# Designing a minibinder against a PRC-barrel protein

The target was a PRC-barrel domain-containing protein from Methanobacteriaceae.

Target sequence: MRATELKKMVVLDNRDVEIGKVSDICIDLDKFKVENILVSTGGFFSTKYYILNMEDLAEINNSIQLKCLEEDIDQLSDLELKNSAYESYFFNDLQNIYVVSADAVTVGPVKELCIDLIELTFKIIIESTHGKFSKNDYFMIHQDDISDIREFIILKLKKDEIKQKTKEYDVKKC

Starting binder sequence: SRSFARRMERVLERIQELLKRNGIDNPEVRSRLRKLEVLLRRYERIDDDGDDGDDDDEAREAREEFREVLRQLLEVMARANQ

Here is the predicted structure of the unmutated complex.
Amino acid sequence: MRATELKKMVVLDNRDVEIGKVSDICIDLDKFKVENILVSTGGFFSTKYYILNMEDLAEINNSIQLKCLEEDIDQLSDLELKNSAYESYFFNDLQNIYVVSADAVTVGPVKELCIDLIELTFKIIIESTHGKFSKNDYFMIHQDDISDIREFIILKLKKDEIKQKTKEYDVKKC
Amino acid sequence: SRSFARRMERVLERIQELLKRNGIDNPEVRSRLRKLEVLLRRYERIDDDGDDGDDDDEAREAREEFREVLRQLLEVMARANQ
């Protein structure tokens, strides 16, 4: 499932009460796992946020079903959310990160995550920079392809190795 | 906090190693690298002062500016390799 598909999904508690929509996805860059979803509500005076562990989700179909009630979930203010984002990695922040090959060629920015909802693992989808790198618009990188990941991504692969790998990638198969 | 500053120090070291290994050195690259170093030193000074009030906003701005300059450097590198 694409991260952008998971975002905006309606979240229901265990009594089918809508508690909000997915606004972001929290990831672990060391384990390459999806840890949490960030859920936002349409509060009258302020937006309220919930951080939900993936293990607390019962089903993910057209909507997300929780195993628990809304009152069993800790709420976050806007300030607490900003502080949490400071210590954690969110998909929305990852989309501003550029990817560089082992031979110092800028490939492009992160576009998407391809999420395995069973294993809670993800692969990173990169958008090619204006056709300068590849004819393909997108390509997928795996954890094993990454040399370093923080404020930008350094791959173990050289430009030509990446181009070979991306020839058959189709974002729709995610 | 010290976590961000250490990550940025590591980022600078890694990108400098990458540039040296590939023989990339030009005025635009050097200019962005110097600016990143200045921003990192500024962030480290803000973080060391321990004032959480206004310093949180200043630290956030320094991080955002660091990311923007890093993005510019990566764009320069893309042009240099064509």

All structures and effects on binding described here came from computation, and none was measured in an experiment.

## Helices 1 and 3 along the target's surface

The first candidate carried R14L/R71P, and its predicted binding was weaker than the starting design's. In binder helix 1, R14 had formed a salt bridge with target D148 and a hydrogen bond to S147, while R71 in helix 3 had rested against target Y98. The new complex could not be modelled reliably. Proline interrupts a helix's backbone hydrogen bonding, which made P71 a plausible cause, but neither substitution was tested alone.

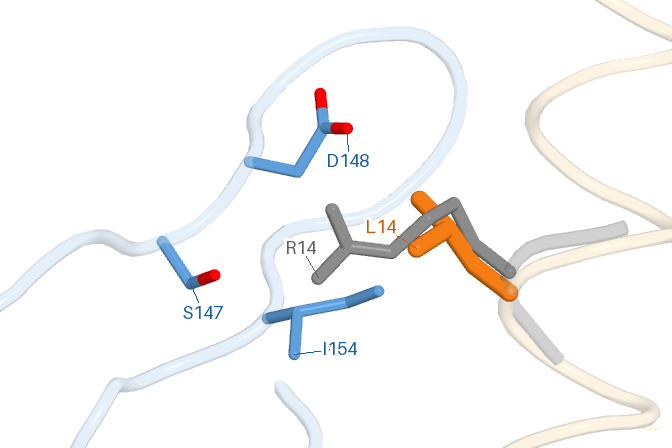
Binder substitution R14L near target S147, D148 and I154, with the old side chain in gray, the new one in orange and target residues in blue. The close-ups each come from a single predicted structure, whose polar contacts are dashed; the text goes by what most predictions agree on, which may be fewer bonds.

S1T/A78S strengthened predicted binding and became the working design. In helix 3, A78 had simply leaned on target T106. Serine touched V105 as well, and its small hydroxyl-bearing side chain suited a site where it could hydrogen-bond to the T106 backbone. T1, at the binder's tip, made no lasting contact, so S78 seemed the likelier contributor. Elsewhere, binder R14 lost its bond to target S147, and binder R63 left target Y86.

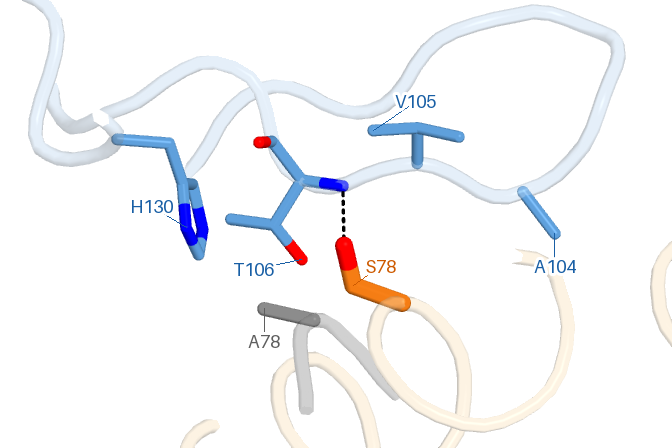
Binder substitution A78S beside target A104, V105, T106 and H130.

With R14H/R67N, predicted binding was weaker. Binder R14 had lain against target D148 and I154, pairing with the D148 charge, and R67 in helix 3 had formed a salt bridge with target E151. Both replacements were shorter and largely uncharged, but without a trustworthy model of the complex their effects could not be separated.

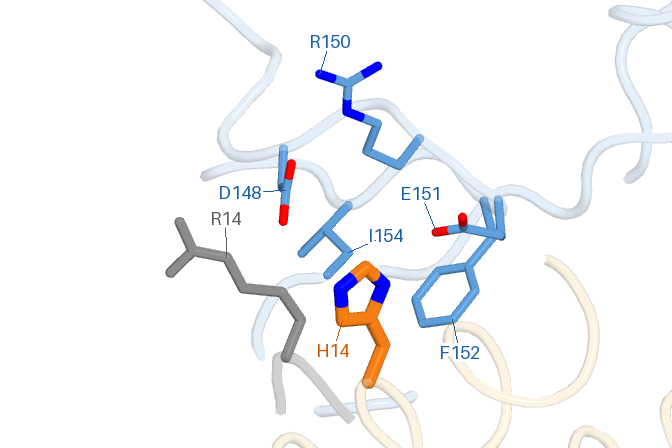
Binder substitution R14H with target D148, R150, E151, F152 and I154.

D56Q left predicted binding essentially unchanged and was not kept. Neither aspartate nor glutamine at this helix 3 position made a steady contact with the target, which probably explained why removing the charge mattered so little.

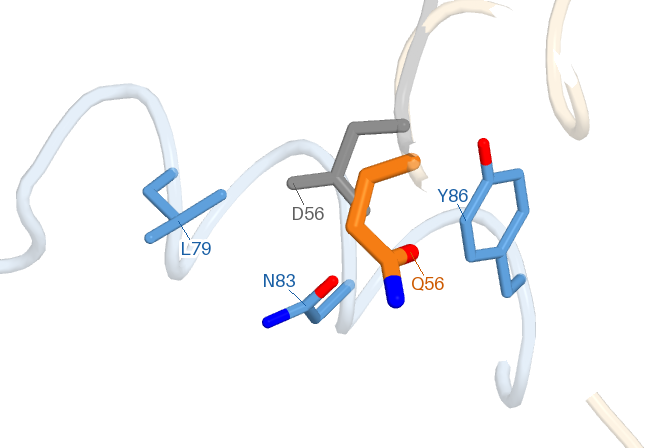
Binder substitution D56Q with target L79, N83 and Y86, the old binder superimposed on the new pose.

## The target's A102–T106 stretch and neighboring sites

Predicted binding was much weaker for N22Y/E75N. Binder N22, in helix 1, had hydrogen-bonded to the backbone of target A102 and rested on D103, whereas E75 in helix 3 had only grazed T106. No dependable pose emerged. A bulky tyrosine may have been unable to replace the compact amide against this loop, although E75N could also have contributed.

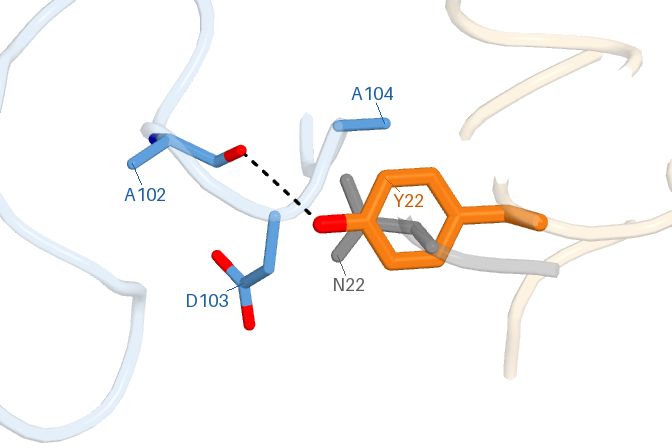
Binder substitution N22Y beside target A102, D103 and A104.

S78R/Q82D weakened predicted binding. Binder S78 had fitted against target V105 and T106 and bonded to the T106 backbone, while the terminal Q82 had brushed V105, K132 and K159. The candidate's placement was uncertain. Arginine may have been too long for the serine's site, but the accompanying aspartate left that unproven.

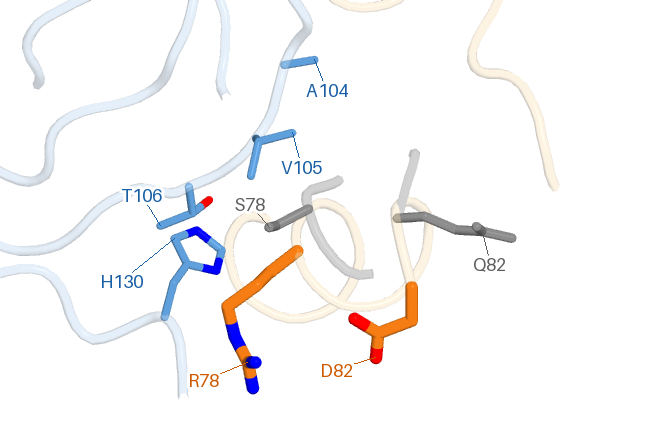
Binder substitutions S78R/Q82D with target A104, V105, T106 and H130.

S78Q on its own also gave weaker predicted binding. Glutamine only skimmed target T106, giving up serine's backbone hydrogen bond and its contact with V105. The rest of the binder shifted too: R7 lost a salt bridge with target E151, while M8, L74 and N81 gained contacts with target E151, Y98 and A104, respectively. The result suggested that polarity was not enough at position 78 and that the side chain also had to be short.

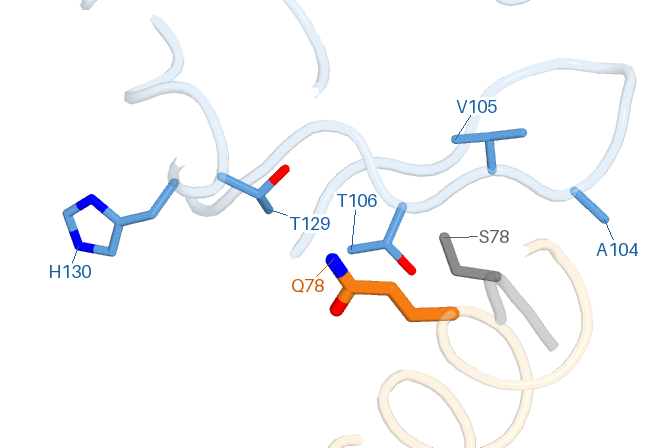
Binder substitution S78Q near target A104, V105, T106, T129 and H130.

For R10E/R67Q/N81M, predicted binding was weaker than for the working design. Reversing the charge at binder position 10, in helix 1, removed a salt bridge with target D148, and Q67 scarcely reached the E151 that arginine had paired with. Near the end of helix 3, M81 lay on target D103 and A104 in place of asparagine's bond to the D103 backbone. Any of these changes could have contributed.

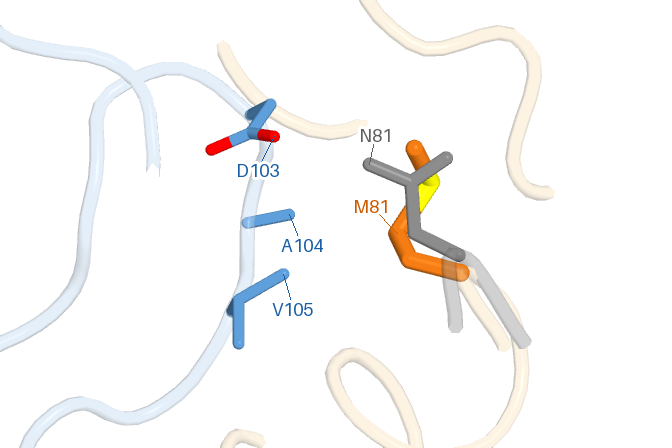
Binder substitution N81M beside target D103, A104 and V105.

I15A/L18R made predicted binding far weaker. In binder helix 1, I15 had touched target F152, and L18 had sat against A102 and A104. The candidate could not be placed with confidence. Putting a long, charged arginine against small nonpolar residues was a plausible problem, since burying an unpaired charge is costly, though the substitution was not isolated.

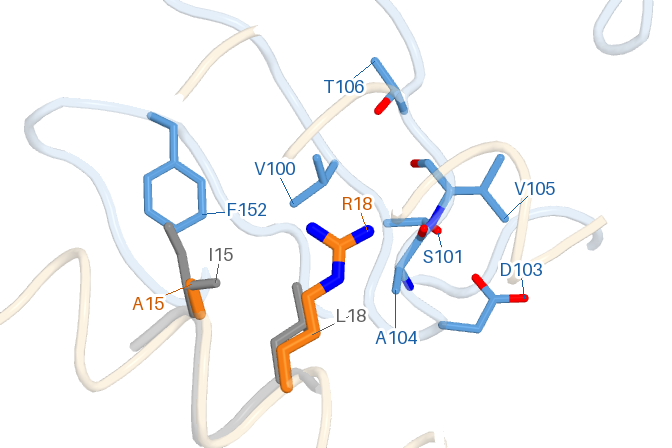
Binder substitutions I15A/L18R, superimposed on the earlier design's pose, with target V100, S101, D103, A104, V105, T106 and F152.

## The D148–I154 stretch and the end of helix 3

R67K made no appreciable difference to predicted binding, and arginine was retained. Lysine kept the positive charge but did not hold the salt bridge with target E151, and binder R10 also lost its pairing with target D148. These salt bridges apparently added little in this design.

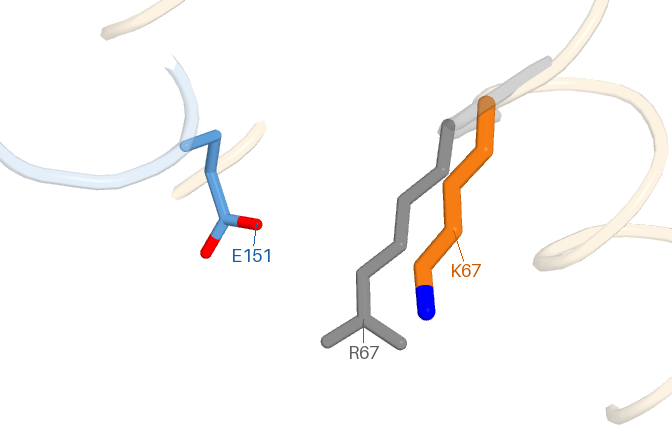
Binder substitution R67K near target E151.

Predicted binding was stronger with R14L/R63H, which became the working design. Binder L14 gave up the salt bridge with target D148 but stayed against D148 and I154 and added contact with F152. Leucine's branched hydrocarbon was a reasonable match for those last two hydrophobic residues. In helix 3, H63 lightly touched target E151 where R63 had had no steady partner, and binder R67 gained a bond to the backbone of target D93. The credit could not be divided, but the result pointed to proline as the likelier problem in the earlier R14L/R71P.

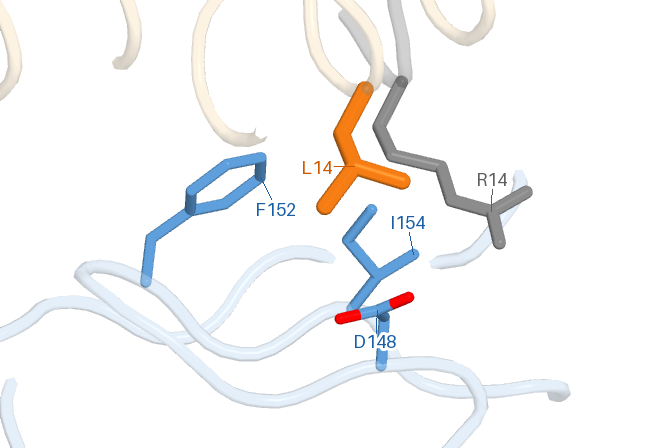
Binder substitution R14L against target D148, F152 and I154.

N81A gave stronger predicted binding and was carried forward. Asparagine had hydrogen-bonded to the backbone of target D103. Alanine instead nestled against A104, and the neighboring binder residue Q82 gained contact with target V105. A close fit from a small, helix-favoring residue was apparently worth more than the polar bond.

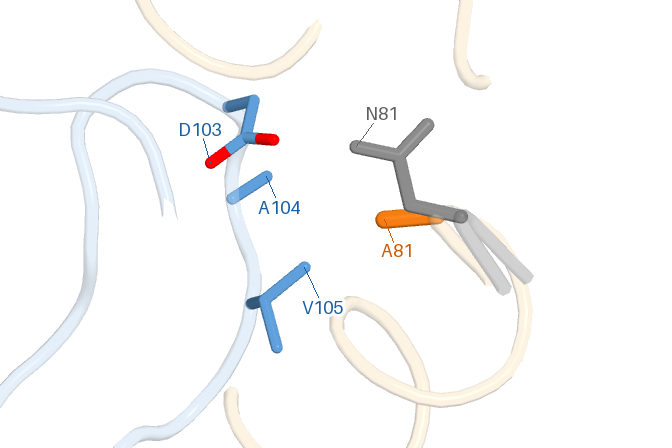
Binder substitution N81A beside target D103, A104 and V105.

R7D/R71W/A81L sharply weakened predicted binding. In helix 1, binder R7 had bonded to the backbone of target Y86, lain along R150 and formed a salt bridge with E151. Binder R71 and A81 had rested on target Y98 and A104, respectively. No reliable complex was obtained. Aspartate could have been repelled by E151, and either bulky replacement could have crowded its site.

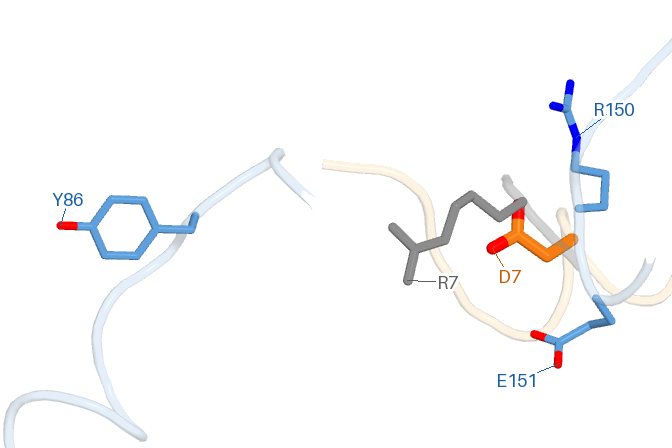
Binder substitution R7D with target Y86, R150 and E151.

Much weaker predicted binding also followed R67Y/M77L/A81I, all in helix 3. Binder Y67 touched target E151 but could not reproduce arginine's salt bridges with D93 and E151. L77 hardly reached the target A104 that methionine had covered, and I81 lay against V105 instead of A104. Binder L74 gained contact with target Y98, but L14 left target I154, and H63 and L70 lost interactions with E151. The changes were spread too widely to blame one substitution.

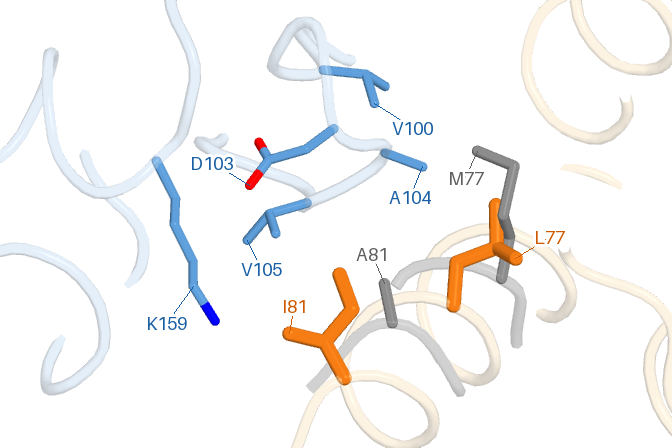
Binder substitutions M77L/A81I near target V100, D103, A104, V105 and K159.

## Helix 1 and its flanking loops

With D25G, predicted binding stayed about the same, so the working design kept aspartate. Neither residue in this binder loop engaged the target steadily. Binder L70 lost contact with target F152 in the model, without an evident cost.

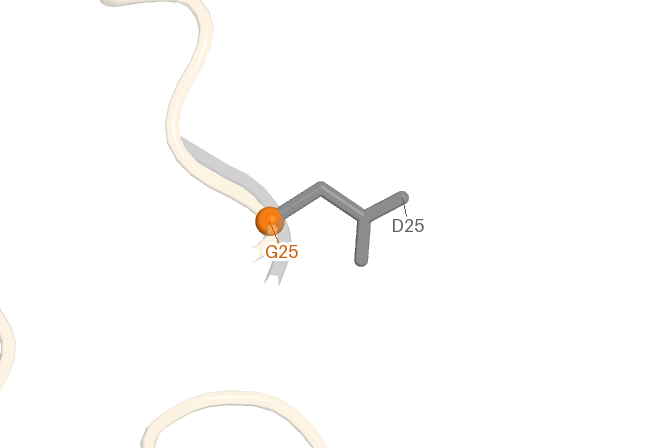
Binder substitution D25G, with no target residue close enough to be drawn.

M8L/V11S/I15A made predicted binding stronger, and all three helix 1 substitutions entered the working design. Binder L8 reached target E151, where methionine had made no steady contact. V11 had touched target E151 and F152, while S11 stayed on E151 and hydrogen-bonded to its backbone. A15 still met F152 despite its smaller size. Binder R7 also gained a bond to target Y89, and binder L14 a contact with R150. Smaller side chains may have let the helix settle more closely, though none was tested alone. The presence of A15 here made L18R the likelier cause of the earlier drop with I15A/L18R.

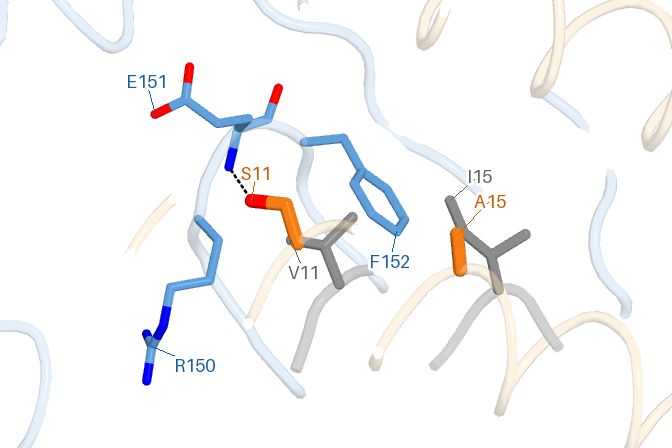
Binder substitutions V11S/I15A facing target R150, E151 and F152.

After S11N, predicted binding was far weaker. Asparagine preserved the bond to the target E151 backbone and even added contacts with R150 and F152. However, binder R7 lost its hydrogen bond and packing with target Y89, while binder R10 moved away from the like charge of target R150. The local contacts did not explain so large a drop, but the bigger side chain may have displaced the helix.

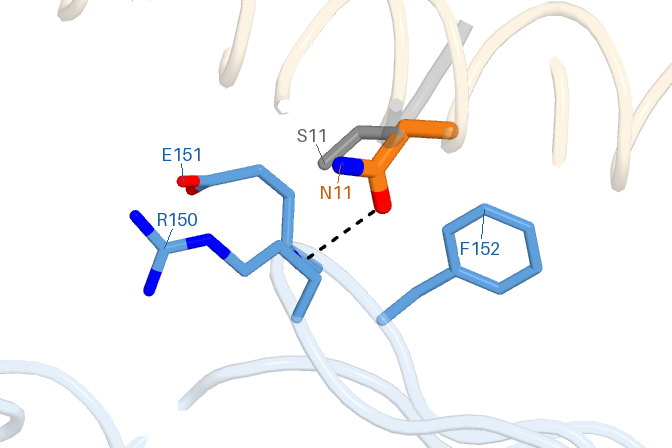
Binder substitution S11N beside target R150, E151 and F152.

S3A had little effect on predicted binding and was not adopted. In the binder's opening loop, serine and alanine alike only brushed target Y86, so the hydroxyl seemed to contribute little.

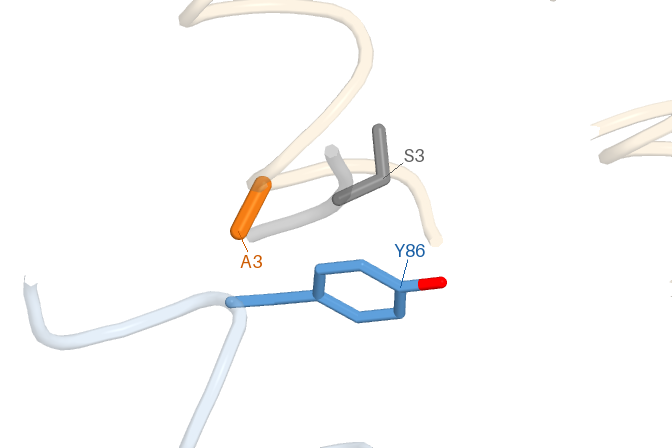
Binder substitution S3A near target Y86.

## The interface as a whole

The best design combined S1T/M8L/V11S/R14L/I15A/R63H/A78S/N81A. Its interface was modelled confidently, and its predicted binding was much stronger than that of the starting design.

Final binder sequence: TRSFARRLERSLELAQELLKRNGIDNPEVRSRLRKLEVLLRRYERIDDDGDDGDDDDEAREAHEEFREVLRQLLEVMSRAAQ

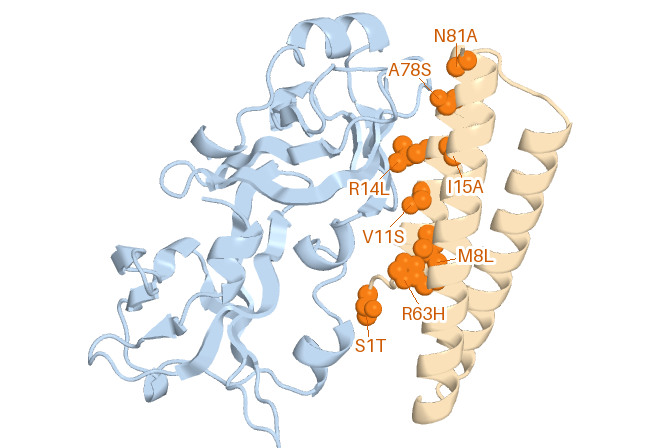
The final complex, with the target in pale blue, the binder in pale orange and side chains that differ from the start as orange spheres.

The predictions favored a nonpolar center formed by helices 1 and 3. Binder L14, A15, L70 and L74 met target F152, with L14 also reaching I154, and binder L18, M77 and A81 covered target A104. Around this center, binder R7 and R67 paired with target E151 and bonded to Y89 and the D93 backbone, respectively. Binder H63 also bonded to E151, and N22 to the target A102 backbone. Many of these preferences rested on modelled contacts or grouped substitutions.

The clearest evidence favored small side chains where the helices met target loops: serine at binder position 11 for the E151 backbone, serine at 78 for the T106 backbone, and alanine at 81 against A104. The predictions argued against asparagine at 11 and glutamine at 78. Less directly, they disfavored proline within helix 3, arginine at 18, an acidic residue at 7 and bulky residues at 22 or 81. Substitutions at binder positions 3, 25 and 56, which had little or no target contact, offered no predicted gain.